Shaping an antibody interface against a Flavobacteriaceae N-acetyltransferase

A phenylalanine on a β-strand offers the only aromatic ring in the site considered here, among polar strand residues and aliphatic side chains from nearby loops. The target is an N-acetyltransferase from Flavobacteriaceae, possibly a single domain of it, and the binder is an antibody Fv, numbered sequentially along each chain. All structures and binding outcomes here come from computation, not experiment.

Target sequence: MSLEIKKNDFLRQFETKIEDCLIKLEYSEQAKNIFLTRFEIHKSLPAEKYQDLFIKLVLDQLAEEEHKVVPTCPKVAAFFKKHRAEYKHLLPAGITL

Starting design: VH: QVQLVESGGGVVKPGGSLRVSCVVSGFTVGRYFMHWVRQAPGKGLEWVSSIYGETDIINYAESVKGRFTISRDNAKNSLYLQMNSLRAEDTAVYYCARELDPRDPIFSLAPWGQGTLVTVSS VL: QAVVTQPPSVSGAPGQRVIISCTGSGSNNLGGNYVHWYQQLPGTAPKLLIYGDNNRPSGVPDRFSGSKSGTSASLAITGLQAEDEADYYCQSLLDAAQLVFGGGTKLTVL

Co-folded model of the target and the binder:
């Protein structure tokens, strides 16, 4: 399954809609550092199906854009810990998780 | 009202250890990025370490990496800095400071505590 | 290496305007990062004066203002008063999400 992720720079969030139900991940940006600060998924959506997929697609997009990522949101931090070998390269040097 | 109060400063010999503490009130320590900043007598401000929001993600200045450990205890609403292998150049007033806005962290620091003095001297 | 430079001192007479500069060099040119300013009165803790380049926290008089252009940031103080005599620090973020302070500027009111 593929989701189309929109980066909404006005609201400072990555987002997608599934049948009018929103999934979003808020961010703060300084230079090449992206801080992923708050995850929300509409309660009608099964989180076990969409949460990790959405986070993965956002992180993969940020990796292609050569950003460093700091997952200050607990759900994104948990994703990093679960998939450490795949995503630890996105962390700025000296950051520990 | 928001307050940060540091304690645990004192005199310690080179190579020794000391833990400084910051007790906060008026907000929940675990919800904010928290920072340690130090100032050697007569010198400028130097960032030491930060702990990021609800995730316990941690960053250290290169000068302290491997010797200092930042931590917090949400039940006591407290932030800590464990300082090991202390050197004369670690002599400073140690301030704790809060990230201004937990929802949009841009690494601006307010408020600050009043500091606690650590002296590393033979 | 410290990569943010401030003049060590500036001075002005009461009522005048002074400008304190903050210049990034090397890998931290300030253009992509916010700059914040702190005032430290003698014997006290630093106090946030300006954040996000040009925003004043509640309680900071509007005679303090911040700006940023290219690789340089400035703190302007108008209507200079005796109580403005203090040390002023700029602060920004380095590439590895590490915080960096400028060396500080001592403001003397003549």

At the outset, heavy-chain CDR-H2 lies against target Val70 to Ala77 and Ile95 to Leu97. Heavy-chain Phe107 and light-chain Leu93 meet at target Phe35, while CDR-L1 forms hydrogen bonds with target Gln30 and Ala31.

The first design combines light-chain L94S and A96N in CDR-L3, and it ranks better than the start. Where leucine only grazes target Asn33, serine hydrogen-bonds to it through the backbone. The new asparagine stays peripheral, but its light-chain neighbours Asp95 and Ala97 now rest on target Lys32 and Pro92. The loop seems to sit more closely, and both mutations are carried forward.

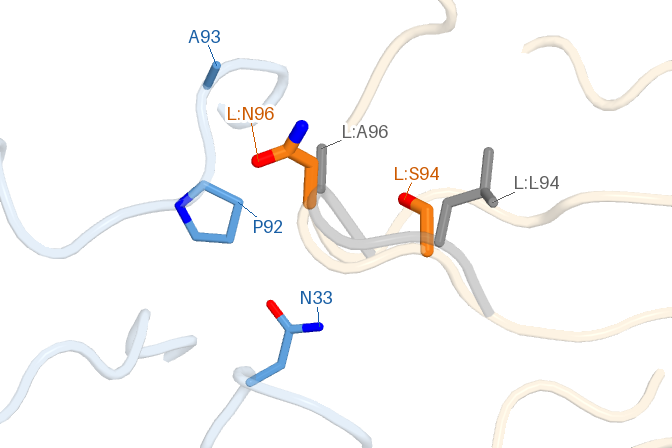
Light-chain L94S and A96N beside target Asn33, Pro92 and Ala93, with old side chains in gray, new ones in orange and target residues in blue. Dashes in these pictures mark polar contacts in a single prediction; the description keeps to bonds found in a majority of the models.

Light-chain G32A with L93F is predicted to impair binding relative to the best design so far. Alanine keeps the backbone hydrogen bond to target Ala31 and adds packing there, while phenylalanine extends leucine's contacts with target Gln30 and Phe35 to Asn33. However, light-chain Asn33 loses its bond to target Ala31, so the added bulk may disturb neighbouring residues.

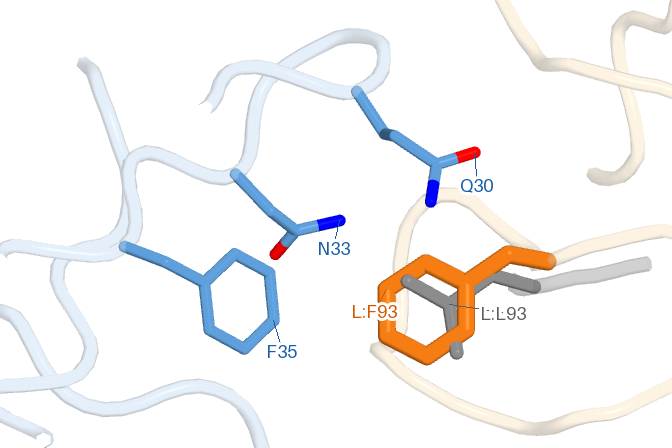
Light-chain L93F with target Gln30, Asn33 and Phe35.

With heavy-chain I106L and light-chain Q98P, predicted affinity is far lower. The CDR-H3 leucine preserves isoleucine's backbone bond to target Gln30, and proline gives up only a faint contact with target Gly94. Light-chain Ala97, though, leaves target Phe35 and Pro92. Proline restricts the backbone and could be reshaping CDR-L3, although its effect is not isolated.

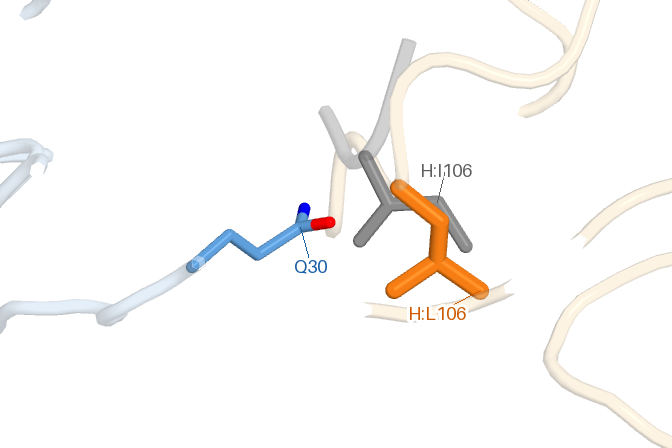
Heavy-chain I106L beside target Gln30.

Pairing heavy-chain N59L with light-chain G32R is predicted to destabilize the complex greatly. Leucine lies on target Ile95 as asparagine does, and arginine retains the backbone bond to target Ala31, so neither gains a partner. Light-chain Asn33 again loses its hydrogen bond, but the contacts do not explain so large a drop.

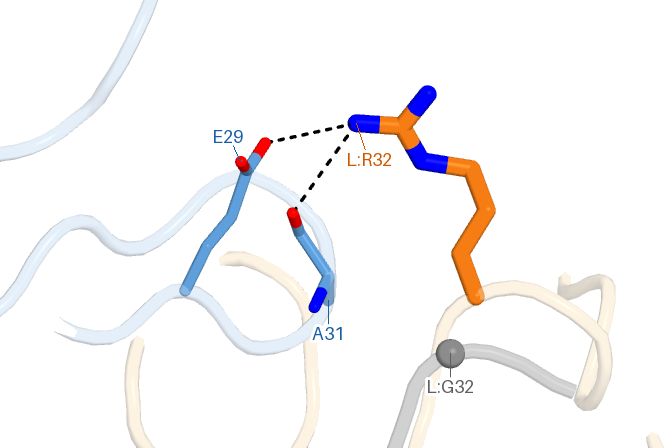
Light-chain G32R near target Glu29 and Ala31.

Light-chain L93F together with A97V ranks worse. Valine reaches target Ile95 and keeps Pro92, yet both mutated positions lose contact with target Phe35. Both designs containing L93F fall behind, which suggests that a rigid ring fits this space less well than leucine.

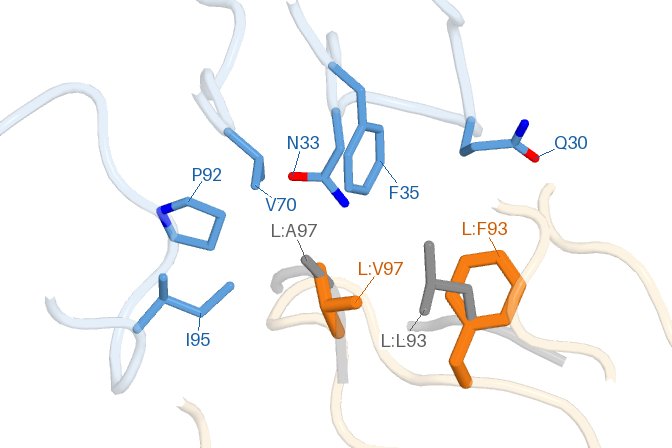
Light-chain A97V and L93F among target Gln30, Asn33, Phe35, Val70, Pro92 and Ile95.

Heavy-chain I58L and light-chain G32Y leave predicted affinity about the same, and neither is kept. Their backbone bonds, to target Thr96 and Ala31 respectively, both survive. Such bonds need no particular side chain, which may be why even tyrosine is tolerated in place of glycine. Size alone therefore seems unlikely to explain the earlier results at light-chain position 32.

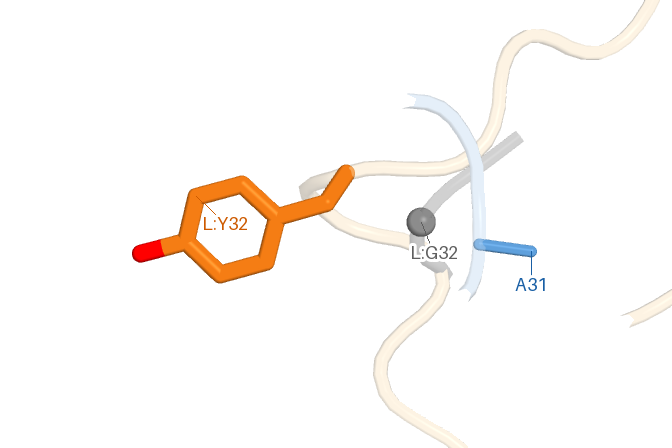
Light-chain G32Y beside target Ala31.

The heavy-chain pair Y52R and D104R is expected to hurt. In CDR-H2, tyrosine's packing on target Val70 and Thr72 gives way to a hydrogen bond with the Thr72 backbone. In CDR-H3, the salt bridge from aspartate to target Arg12 disappears. Placing a positive charge near that arginine is a plausible cost.

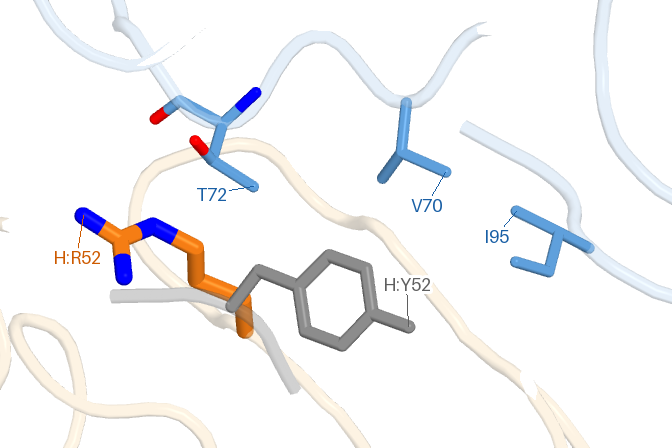
Heavy-chain Y52R with target Val70, Thr72 and Ile95.

Heavy-chain D104E with F107Y is predicted to impair binding. Glutamate maintains the salt bridge to target Arg12, and tyrosine still lies against target Phe35. The mutated contacts thus offer no explanation, although in CDR-H2 heavy-chain Tyr52 and Thr55 slip off target Val70 and Thr72.

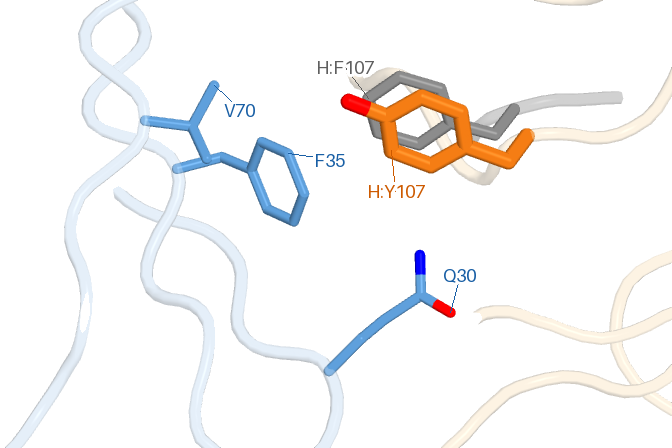
Heavy-chain F107Y near target Gln30, Phe35 and Val70.

Predicted affinity is lower for heavy-chain T55S with light-chain D95I. Threonine spans target Thr72, Cys73, Pro74 and Ala77, with a backbone bond to Lys81. Serine, lacking the methyl group, bonds to the backbone of target Pro71 and Thr72 but packs only on Thr72. Isoleucine trades aspartate's contact with target Lys32 for a backbone bond to target Asn33. Either the reduced packing or the loss of an acid beside lysine could be responsible.

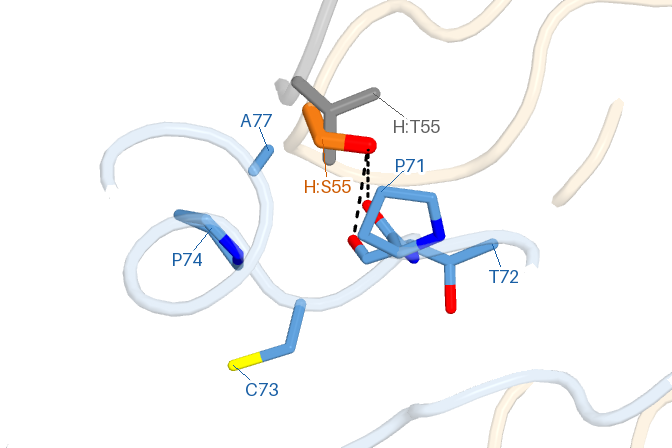
Heavy-chain T55S with target Pro71, Thr72, Cys73, Pro74 and Ala77.

A design carrying heavy-chain I106V and light-chain S94I ranks worse. The backbone bonds to target Gln30 and Asn33 persist, but light-chain Asp95 and Ala97 lose the contacts with target Lys32 and Pro92 that appeared in the first design. This hints that CDR-L3 sits better with a small polar residue at position 94 than with leucine or isoleucine.

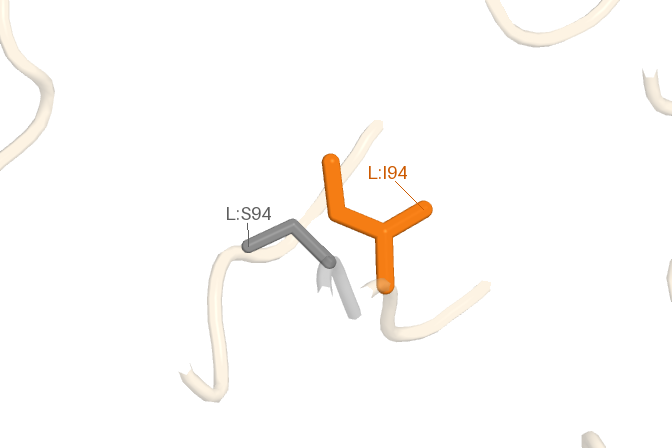
Light-chain S94I, with no target residue close enough to be drawn.

Light-chain N33S and A97V are together predicted to stabilize the complex, and this becomes the best design so far. Serine exchanges asparagine's bond and packing with target Ala31 for contact with target Gln30. Valine holds alanine's partners, target Phe35 and Pro92, and adds target Asn33 and Ile95. Its branched side chain appears to fill a largely hydrophobic gap. The earlier setback with A97V may therefore reflect the accompanying L93F, though N33S could also account for the difference.

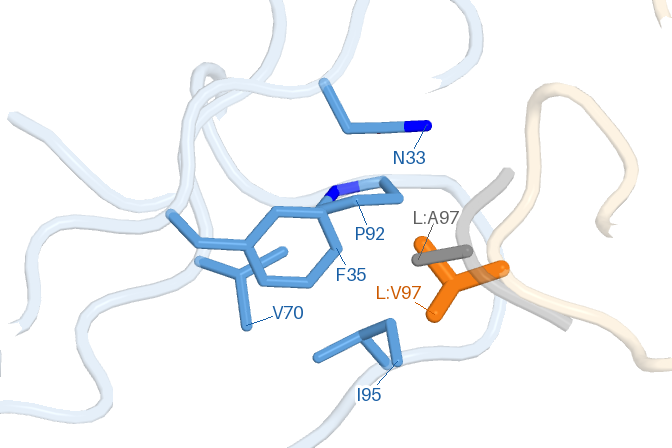
Light-chain A97V among target Asn33, Phe35, Val70, Pro92 and Ile95.

Heavy-chain Y52D with I57L is predicted to improve binding further, and both mutations are retained. Aspartate only brushes target Thr72, on which tyrosine packs. Leucine keeps isoleucine's hold on target Ile95 and Leu97 while moving from Val70 and Thr72 to Pro71. Heavy-chain Glu54 also takes over target Pro74 from heavy-chain Thr55. CDR-H2 may settle differently without the ring, but the gain cannot be assigned to either mutation.

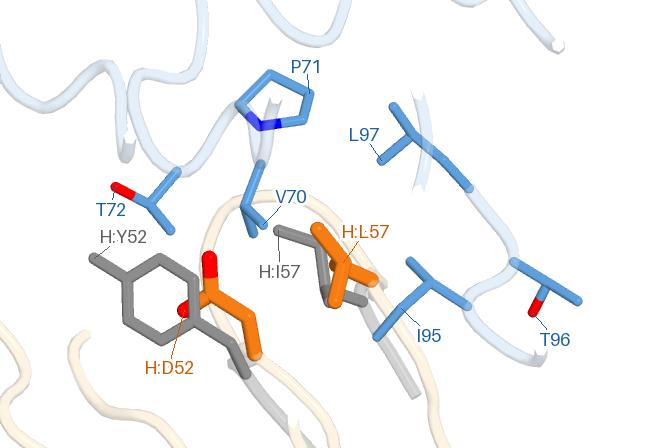
Heavy-chain I57L and Y52D with target Val70, Pro71, Thr72, Ile95, Thr96 and Leu97.

Adding heavy-chain D56Y and light-chain N96Y to this design is expected to hurt. Both original residues are marginal to the interface. The heavy-chain tyrosine merely skims target Lys81, Thr96 and Leu97, and the light-chain one settles on target Ala93. Large rings seem to find little to bury at these edges.

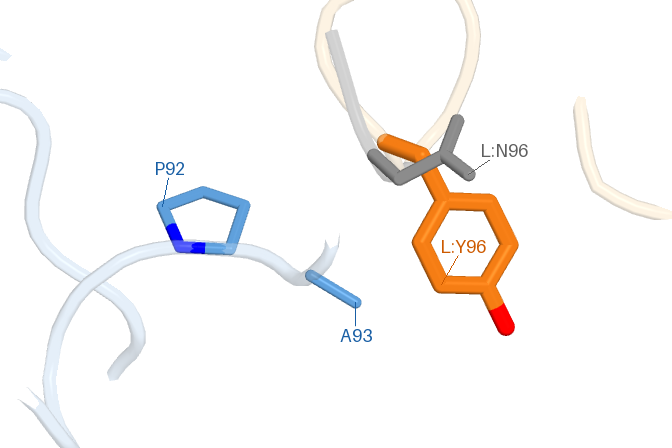
Light-chain N96Y beside target Pro92 and Ala93.

Heavy-chain D52T with R103S ranks worse than the best design so far. Serine removes a positive charge close to target Arg38, which ought to relieve repulsion, but it makes only glancing contact with target Thr37. Threonine has no stable partner, and heavy-chain Thr55 shifts from target Thr72 to Pro74. Any electrostatic benefit is apparently outweighed, for reasons the contacts leave unclear.

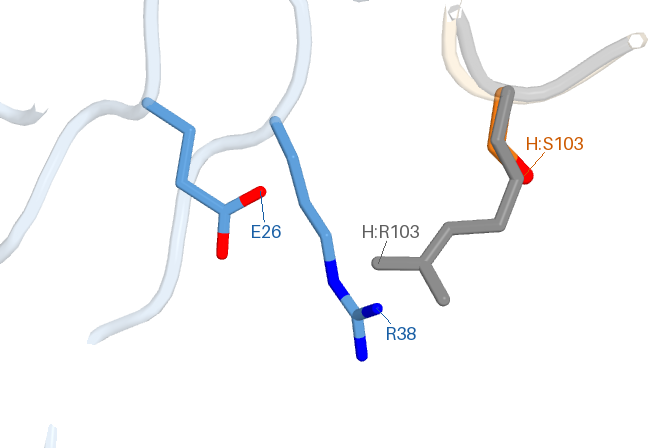
Heavy-chain R103S near target Glu26 and Arg38.

Heavy-chain F107Y with light-chain S33K produces essentially no change in predicted affinity and is not adopted. Tyrosine preserves the contact with target Phe35, and lysine packs on target Ala31, which serine hardly reaches. Meanwhile, heavy-chain Leu57 leaves target Ile95 and light-chain Leu93 leaves target Gln30. The added hydroxyl shows no evident advantage in either design that carries it.

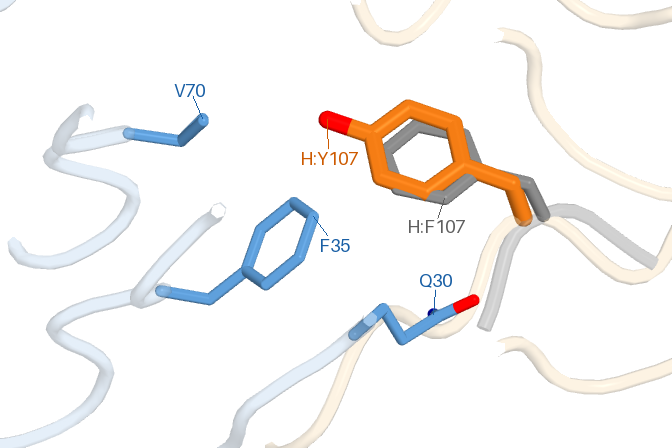
Heavy-chain F107Y with target Gln30, Phe35 and Val70.

The best design overall carries heavy-chain Y52D and I57L with light-chain N33S, L94S, A96N and A97V. It ranks far better than the start, and its interface is predicted with confidence.

Final design: VH: QVQLVESGGGVVKPGGSLRVSCVVSGFTVGRYFMHWVRQAPGKGLEWVSSIDGETDLINYAESVKGRFTISRDNAKNSLYLQMNSLRAEDTAVYYCARELDPRDPIFSLAPWGQGTLVTVSS VL: QAVVTQPPSVSGAPGQRVIISCTGSGSNNLGGSYVHWYQQLPGTAPKLLIYGDNNRPSGVPDRFSGSKSGTSASLAITGLQAEDEADYYCQSLSDNVQLVFGGGTKLTVL

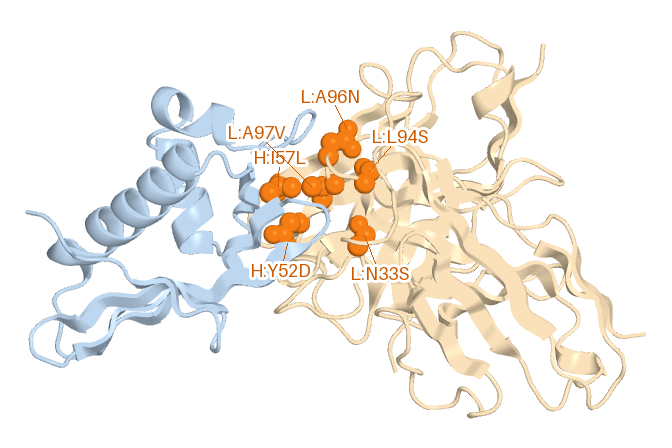
The final complex, with the target in pale blue, the binder in pale orange and side chains that differ from the start as orange spheres.

The predictions favor a binder that covers this target's hydrophobic residues with closely fitting side chains, although the paired mutations make each preference an inference. Target Phe35 is met by an aromatic ring at heavy-chain position 107 and by valine at light-chain position 97, which also reaches Pro92 and Ile95. Leucine at heavy-chain position 57 covers target Pro71, Ile95 and Leu97, and threonine at heavy-chain position 55 links target Thr72 to the helix bearing Ala77 and Lys81. Around this core, the favored design has an acid at light-chain position 95, forming a salt bridge with target Lys32, and small polar residues at light-chain positions 33 and 94 and heavy-chain position 52. Backbone bonds from heavy-chain Ile58 and light-chain Gly32 and Tyr34 secure target Thr96, Ala31 and Gln30. The predictions argue against phenylalanine at light-chain position 93, proline at light-chain position 98, a positive charge facing target Arg12, large rings at heavy-chain position 56 and light-chain position 96, and the pairing of heavy-chain Leu59 with light-chain Arg32.